Shaping a minibinder for an anti-sigma factor antagonist

The target is an anti-sigma factor antagonist from Actinomycetota.

Target sequence: MDTFGTTASRSNGTAVVAVRGDVDLYTAPRLWEEIDAAIAGTPHELVIDLSGVSFLDSSGLSVLVKAHKRLRPVEGTVVIRGAAEQVYMALEISKLTSVLTVEAPARRSAT

Starting binder: MSEEEDEKVALAVLEALKKKIDEDKDDEGTFIKLLQLKFYLKEQGYEELAKIAEEILIKYINKA

Predicted starting complex, target first:
């Protein structure tokens, strides 16, 4: 059973959406709702903090792509923070590491 | 041959997915299929096709 949750904050043109739990078919729409709300403020930077995420499937990857697509026209950027090794590998396979700003795997980042 | 038939089918699917993207008829299903196909092609050693899939995937990701 998922223990999915999100929190959001905003400061100085940066919106942060922190995610915890699994991102899958059931939870991806909830994540998108939070991200969509954050993007409505047209941030220069949207940080998606994945440090609380243990599992992220293709539904979750699709949400990240959608966020990127929404911010590109207004020159906003998506930054992925705190992805654990498994999640980071999913980002690499999907080529999101080539088009988004993805911070080093959580183990190497001081958080 | 079975390998040649696999490559032929994969190319046709890649072209269909690219066409959807080019015509703004793509959706989340397009992304998921493209990702799955890229993974399959890499696992089978179809390196040229895997590279084509990757290029289409990047095009999709960067499409507004």
């Amino acid at each position: 059973m998922d223990t999915f949750g999100t929190t959001a904050s905003r400061s100085n043109g940066t919106a942060v959406v922190a995610v915890r739990g699994d991102v899958d078919l059931y939870t991806a729409p909830r994540l998108w709702e939070e991200i969509d709300a954050a993007i409505a403020g047209t941030p220069h930077e949207l940080v998606i903090d994945l440090s609380g995420v243990s599992f992220l499937d293709s539904s979750g990857l699709s949400v990240l792509v959608k966020a990127h697509k929404r911010l590109r026209p207004v020159e906003g950027t998506v930054v992925i923070r705190g992805a654990a090794e498994q999640v980071y590998m999913a980002l690499e396979i999907s080529k999101l590491t080539s088009v988004l700003t993805v911070e080093a795997p959580a183990r190497r980042s001081a958080t | 041959m079975s390998e040649e038939e696999d490559e032929k089918v994969a190319l046709a699917v890649l072209e269909a997915l690219k066409k959807k993207i080019d015509e703004d008829k793509d959706d989340e299903g397009t992304f998921i299929k493209l990702l799955q196909l890229k993974f399959y092609l890499k696992e089978q050693g179809y390196e040229e096709l895997a590279k084509i899939a990757e290029e289409i995937l990047i095009k999709y990701i960067n499409k507004a």

All structures and outcomes here are computed predictions, and none has been tested in an experiment.

What happens with the binder replacements L35M, in the second helix, and K63A, in the tail? The starting design has no reliable placement on the target, so neither old residue has known partners. The pair is predicted to be harmless but no help. The placement stays uncertain, and the starting design remains the parent, the best design so far, on which each step builds.

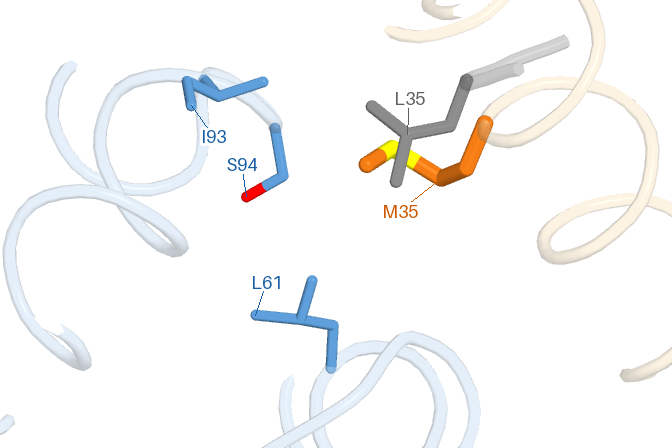
L35M near target L61, I93 and S94, with the old side chain in gray, the new one in orange and target residues in blue. Each close-up shows one of several predicted models, with close polar atoms joined by dashes; the text follows the consensus of the predictions, so the two can differ.

How about E28F with L35R, at two second-helix positions without established contacts? This step is predicted to impair binding. It trades an acid for an aromatic ring and a leucine for a positive charge, but no dependable complex emerges to show which matters.

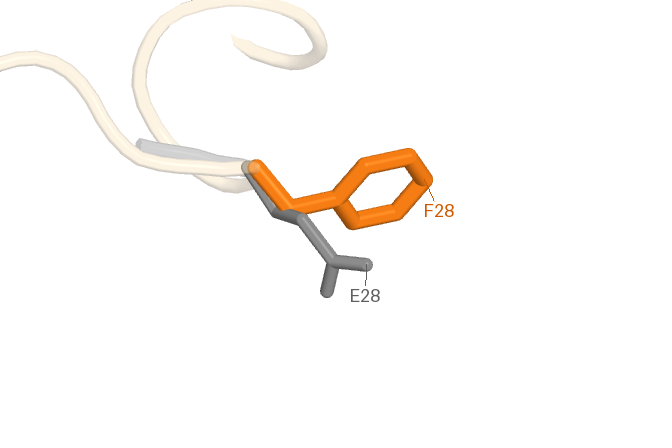
E28F, with the old binder laid onto the new pose and no target residue close enough to draw.

What if F31L removes a ring from the second helix while N62F adds one to the third? Neither old residue has a known partner. The variant underperforms in silico, and its position on the target is too uncertain to say why.

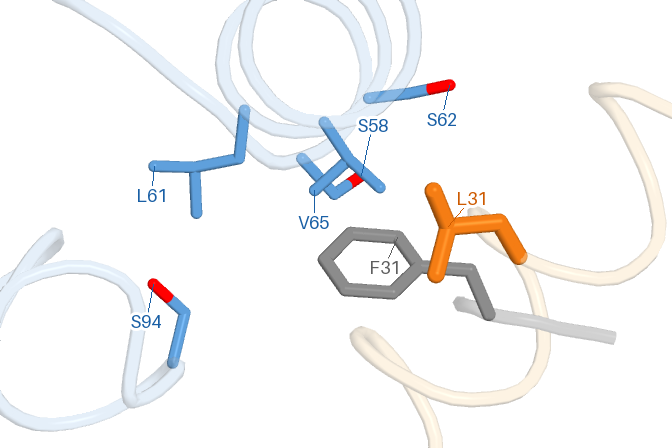
F31L with target S58, L61, S62, V65 and S94.

What do E54Q and L57Q do in the third helix, where contacts are also undefined? Together they are predicted to be harmful. The binder still fails to settle, so any cost of losing a charge or a hydrophobic side chain is guesswork.

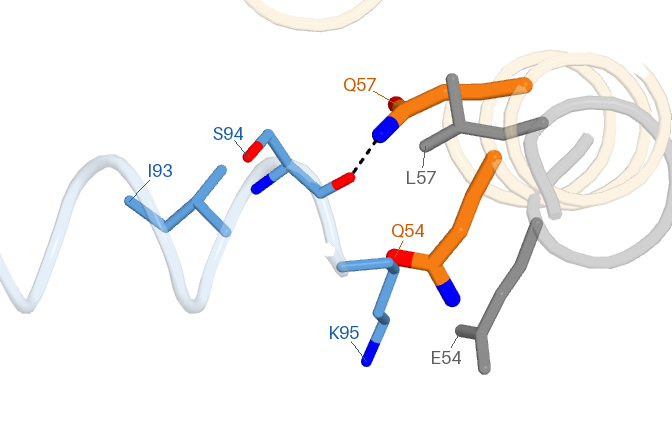
L57Q and E54Q with target I93, S94 and K95.

Does it matter if I32L rearranges one hydrophobic side chain and Y60R swaps a ring for a charge? The parent offers no trustworthy contacts for either. This design is predicted to bind more weakly, again without a clear binding mode to explain it.

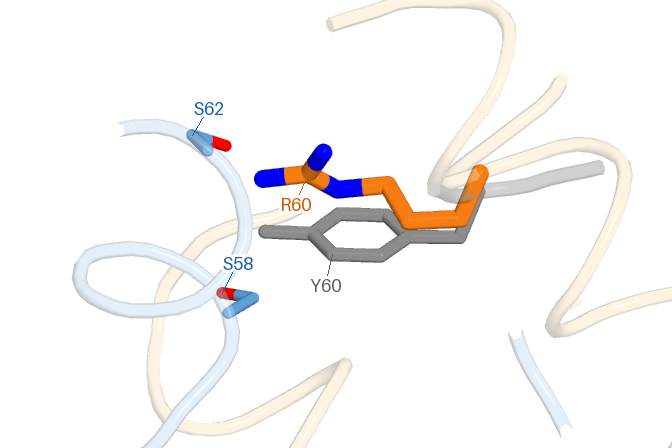
Y60R with target S58 and S62, the old binder laid onto the new pose.

And E28Q with F31Q, which put neutral amides at two second-helix sites with unknown partners? The combination is predicted to impair binding. Losing the nonpolar ring could matter, but there are no credible contacts to confirm it.

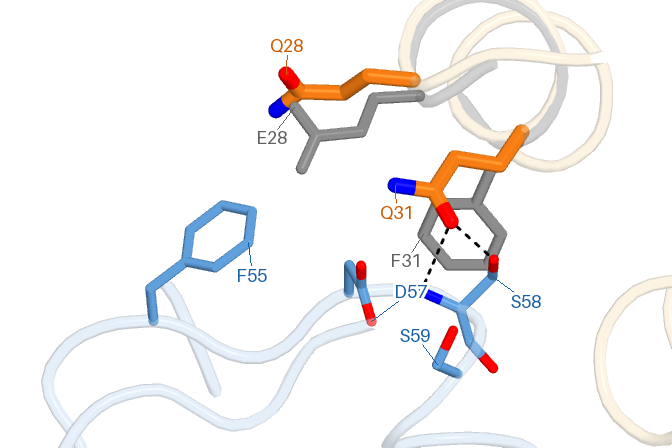
F31Q and E28Q with target F55, D57, S58 and S59, the old binder laid onto the new pose.

What if E28Q is paired with L35K, making this unplaced helix more positive? The design underperforms in silico and finds no definite site. Both steps that put a positive charge at 35 fall behind, though each also changes position 28.

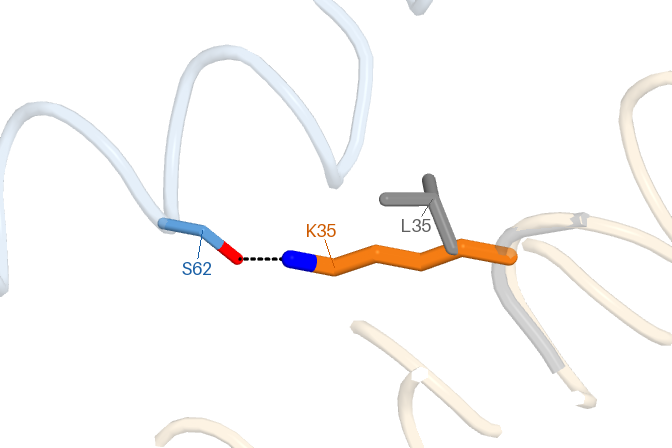
L35K with target S62, the old binder laid onto the new pose.

How do two tyrosines, L57Y and N62Y, fare at third-helix positions with no assigned contacts? They are predicted to be harmful. The added aromatic surface does not fix the binder in place, and the cause of the decline is unclear.

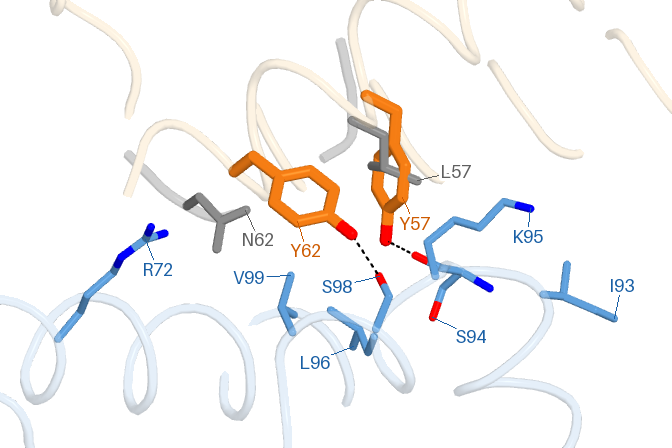
L57Y and N62Y with target R72, I93, S94, K95 and V99.

What about E28K, a charge reversal, with F31M, a flexible substitute for the ring? Both old residues still lack known partners. The result is predicted to bind more weakly, and the model is too unsure of the complex to suggest a reason.

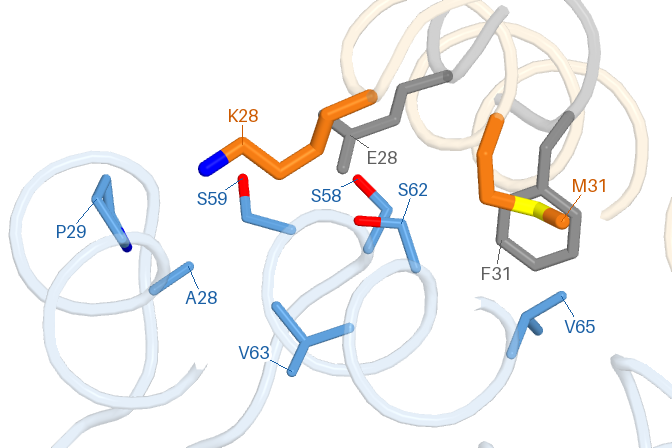
F31M and E28K with target S58, S59, S62, V63 and V65.

What comes of F31H and I58E, which make two hydrophobic residues of unknown role more polar? The step is predicted to impair binding. Lost nonpolar surface is a plausible cause, but no firm placement backs that up.

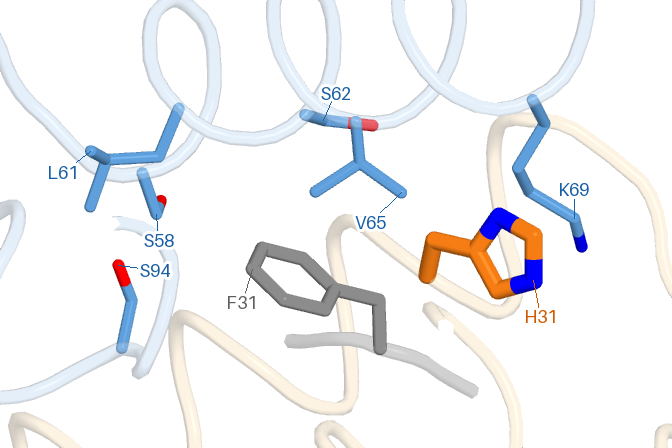
F31H with target S58, L61, S62, V65 and K69.

What happens when E54G and K63S shrink two charged residues with no defined contacts, one in the third helix and one in the tail? This pair is predicted to improve binding greatly, and it becomes the parent. The binder now has a well-defined position. Its G54 just grazes target K95, while S63 hydrogen bonds to target K69 through both backbone and side chain. Serine may suit K69 better than a lysine of the same charge, and glycine may make room near K95. The earlier steps containing K63A and E54Q brought no such gain, but neither new residue is tested alone.

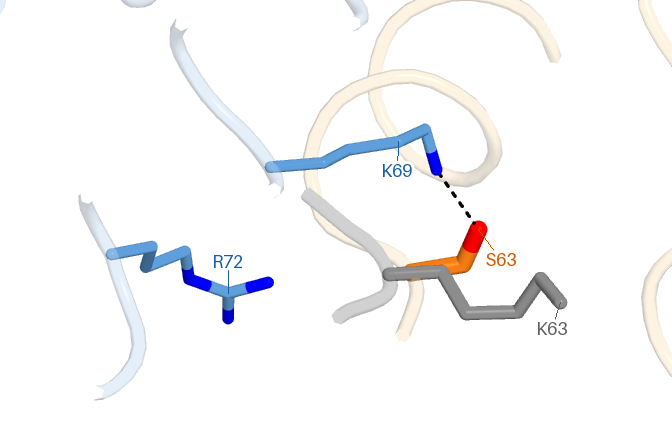
K63S with target K69 and R72.

From this parent, what do G54K and Y60S do? Binder G54 only brushes target K95, whereas Y60 rests against target V65 and K69 and makes a backbone hydrogen bond to K69. The variant is predicted to bind far more weakly. The defined placement disappears. Serine probably cannot cover the surface the ring did, and a lysine at 54 may crowd or repel K95.

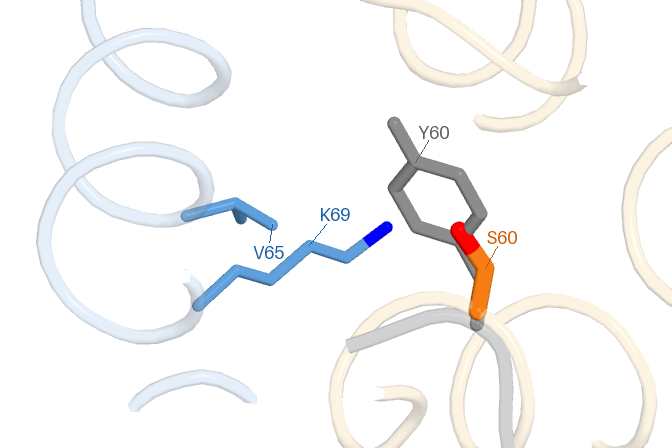
Y60S with target V65 and K69.

What is the effect of trimming the end of the third helix with I61V and N62S? Binder I61 nestles among target V65, H68, K95, L96 and V99. N62 hydrogen bonds to target H68 and lies against R72, which it also engages through a backbone hydrogen bond. The trimmed design underperforms badly in silico. V61 reaches only K95 and V99, and S62 keeps only the backbone bond. New polar links, including a salt bridge from binder E28 to target K66, do not compensate. The shorter side chains likely leave this patch underfilled.

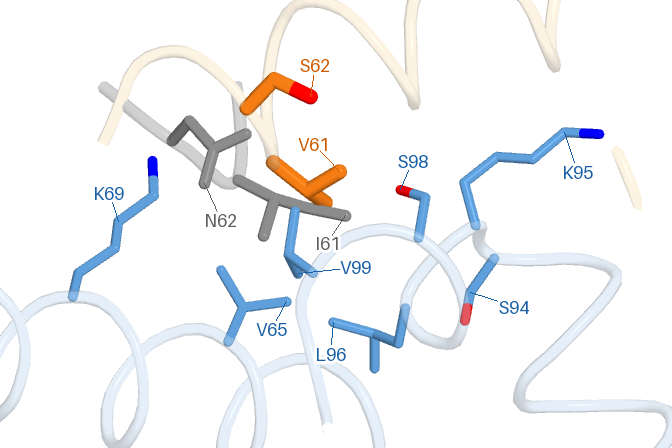
I61V and N62S with target V65, K69, K95, L96 and V99.

How does the parent respond to I32M and L57T? Binder I32 leans on target S58, and L57 on target S94 and K95. The step is predicted to be very harmful. M32 merely skims S58, S59 and S62, T57 loses S94, and binder K38 now sits close to the like-charged target K95. Looser packing is a likely cause, and threonine is also less suited to a helix than leucine.

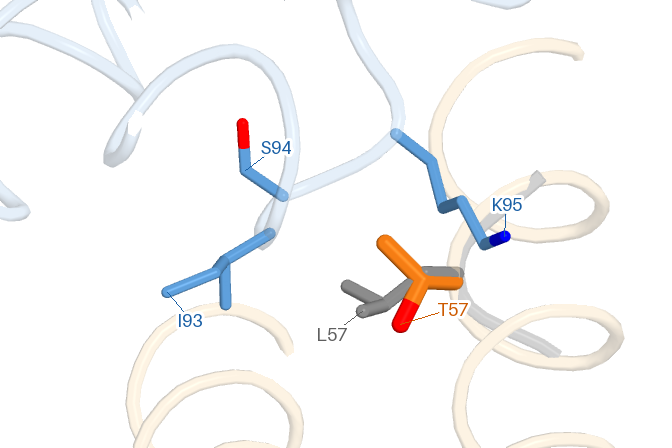
L57T with target I93, S94 and K95.

What about F39M in the second helix and A64P at the tip of the tail? Binder F39 has no lasting contact with the target, and A64 lightly touches target K69. The pair outperforms the parent in silico and takes its place. M39 now packs against target I93, while P64 keeps the same faint contact. Flexible methionine may reach I93 where the rigid ring could not, although proline stiffening the tail could also contribute.

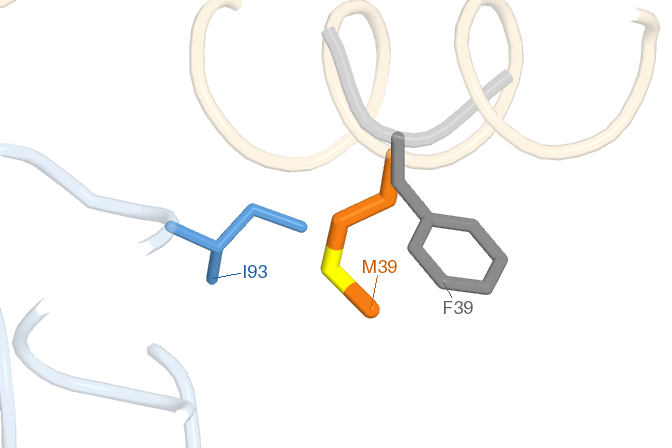
F39M with target I93.

What follows from F31E and S63N? Binder F31 covers target L61, S62 and V65, and S63 holds target K69 with its hydrogen bonds. These replacements are predicted to impair binding severely. The binder no longer has a reliable position. A carboxylate is probably a poor match for the largely nonpolar patch under F31, and asparagine may disturb the geometry at K69.

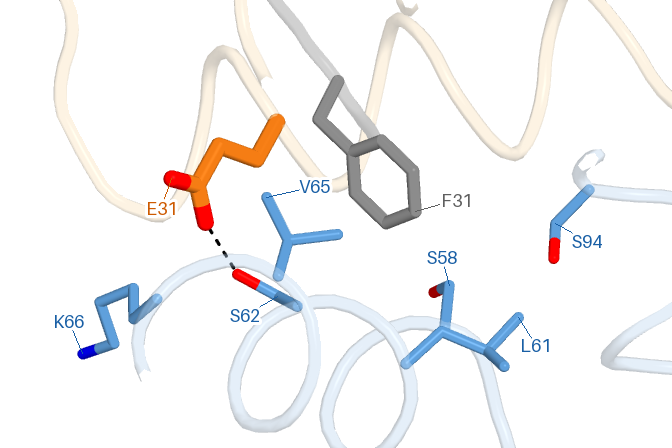
F31E with target S58, L61, S62, V65 and K66.

Do E7K and V9S matter, in the first helix, where neither old residue keeps contact with the target? They are predicted to be helpful, and this design becomes the parent. Neither K7 nor S9 makes steady contact either, so the interface does not explain the gain. An indirect effect on the binder's fold or charge is possible.

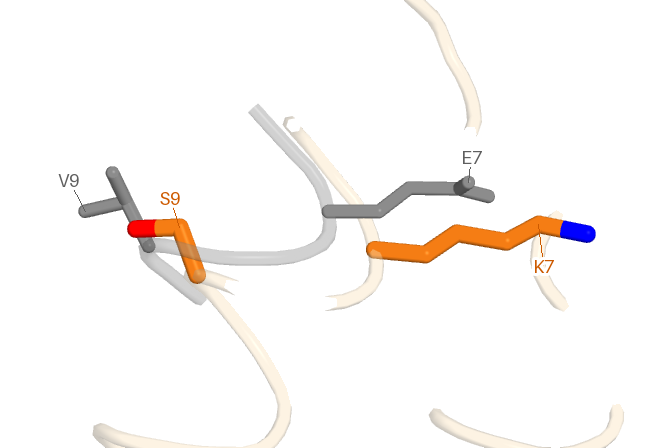
E7K and V9S, with no target residue close enough to draw.

What do Q36D and K38A do in the second helix? Binder Q36 has no persistent partner, while K38 hydrogen bonds to the backbone of target I93 but lies near the positive K95. The variant is predicted to bind much more weakly. D36 gains a hydrogen bond to target S58, and A38 hardly reaches I93. Although some contacts form elsewhere, binder F31, L35 and I58 lose their packing with target L61, I93 and V99, respectively. The lysine's hydrogen bond may be worth more than its repulsion costs, or the aspartate may pull the helix out of position.

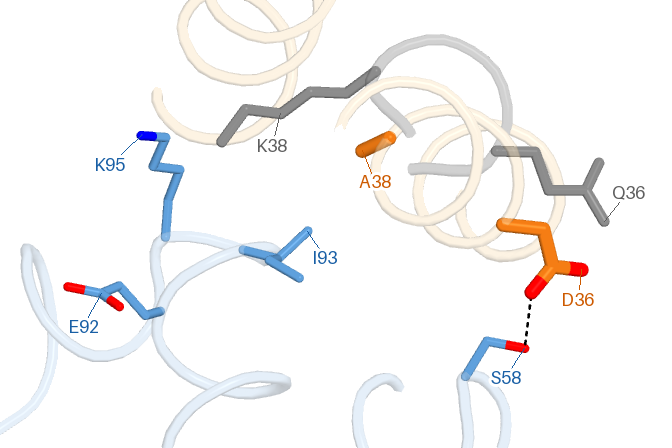
K38A and Q36D with target S58, E92, I93 and K95.

The best design overall carries E54G, K63S, F39M, A64P, E7K and V9S. It has a well-defined modelled interface and is predicted to bind far more tightly than the start.

Final binder: MSEEEDKKSALAVLEALKKKIDEDKDDEGTFIKLLQLKMYLKEQGYEELAKIAGEILIKYINSP

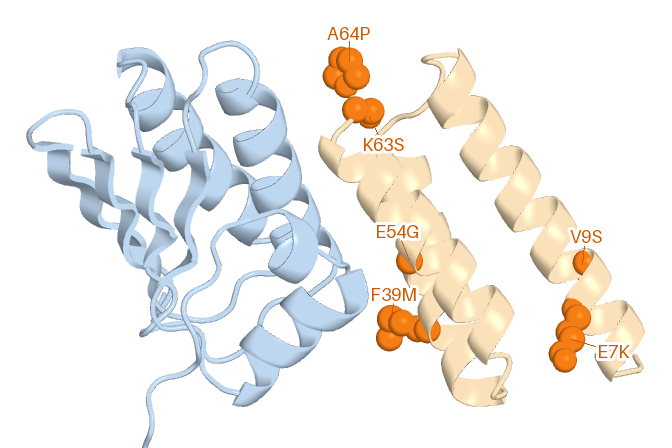
The final complex, with the target in pale blue, the binder in pale orange and side chains that differ from the start as orange spheres.

For this target, the predictions favor two helices that lay sizeable hydrophobic side chains across the surface spanning target S58 to R72 and I93 to V99. On the binder's second helix, that means an aromatic F31 over target L61, S62 and V65, with L35 and a flexible M39 against I93. On the third, it means L57 against target S94 and K95, I58 against K95 and V99, the Y60 ring on V65 and K69, and a full-sized I61 reaching V65, H68, L96 and V99.

Around this core, the predictions favor well-placed hydrogen bonds: binder E28 to target S62, K38 to the I93 backbone, N62 to H68 and R72, and a small polar S63 to K69, along with glycine at 54 beside target K95. They disfavor shrinking or charging the hydrophobic residues, and giving up packing for extra polar contacts. Since every step changes two residues, these preferences are firmer as a pattern than at any single position.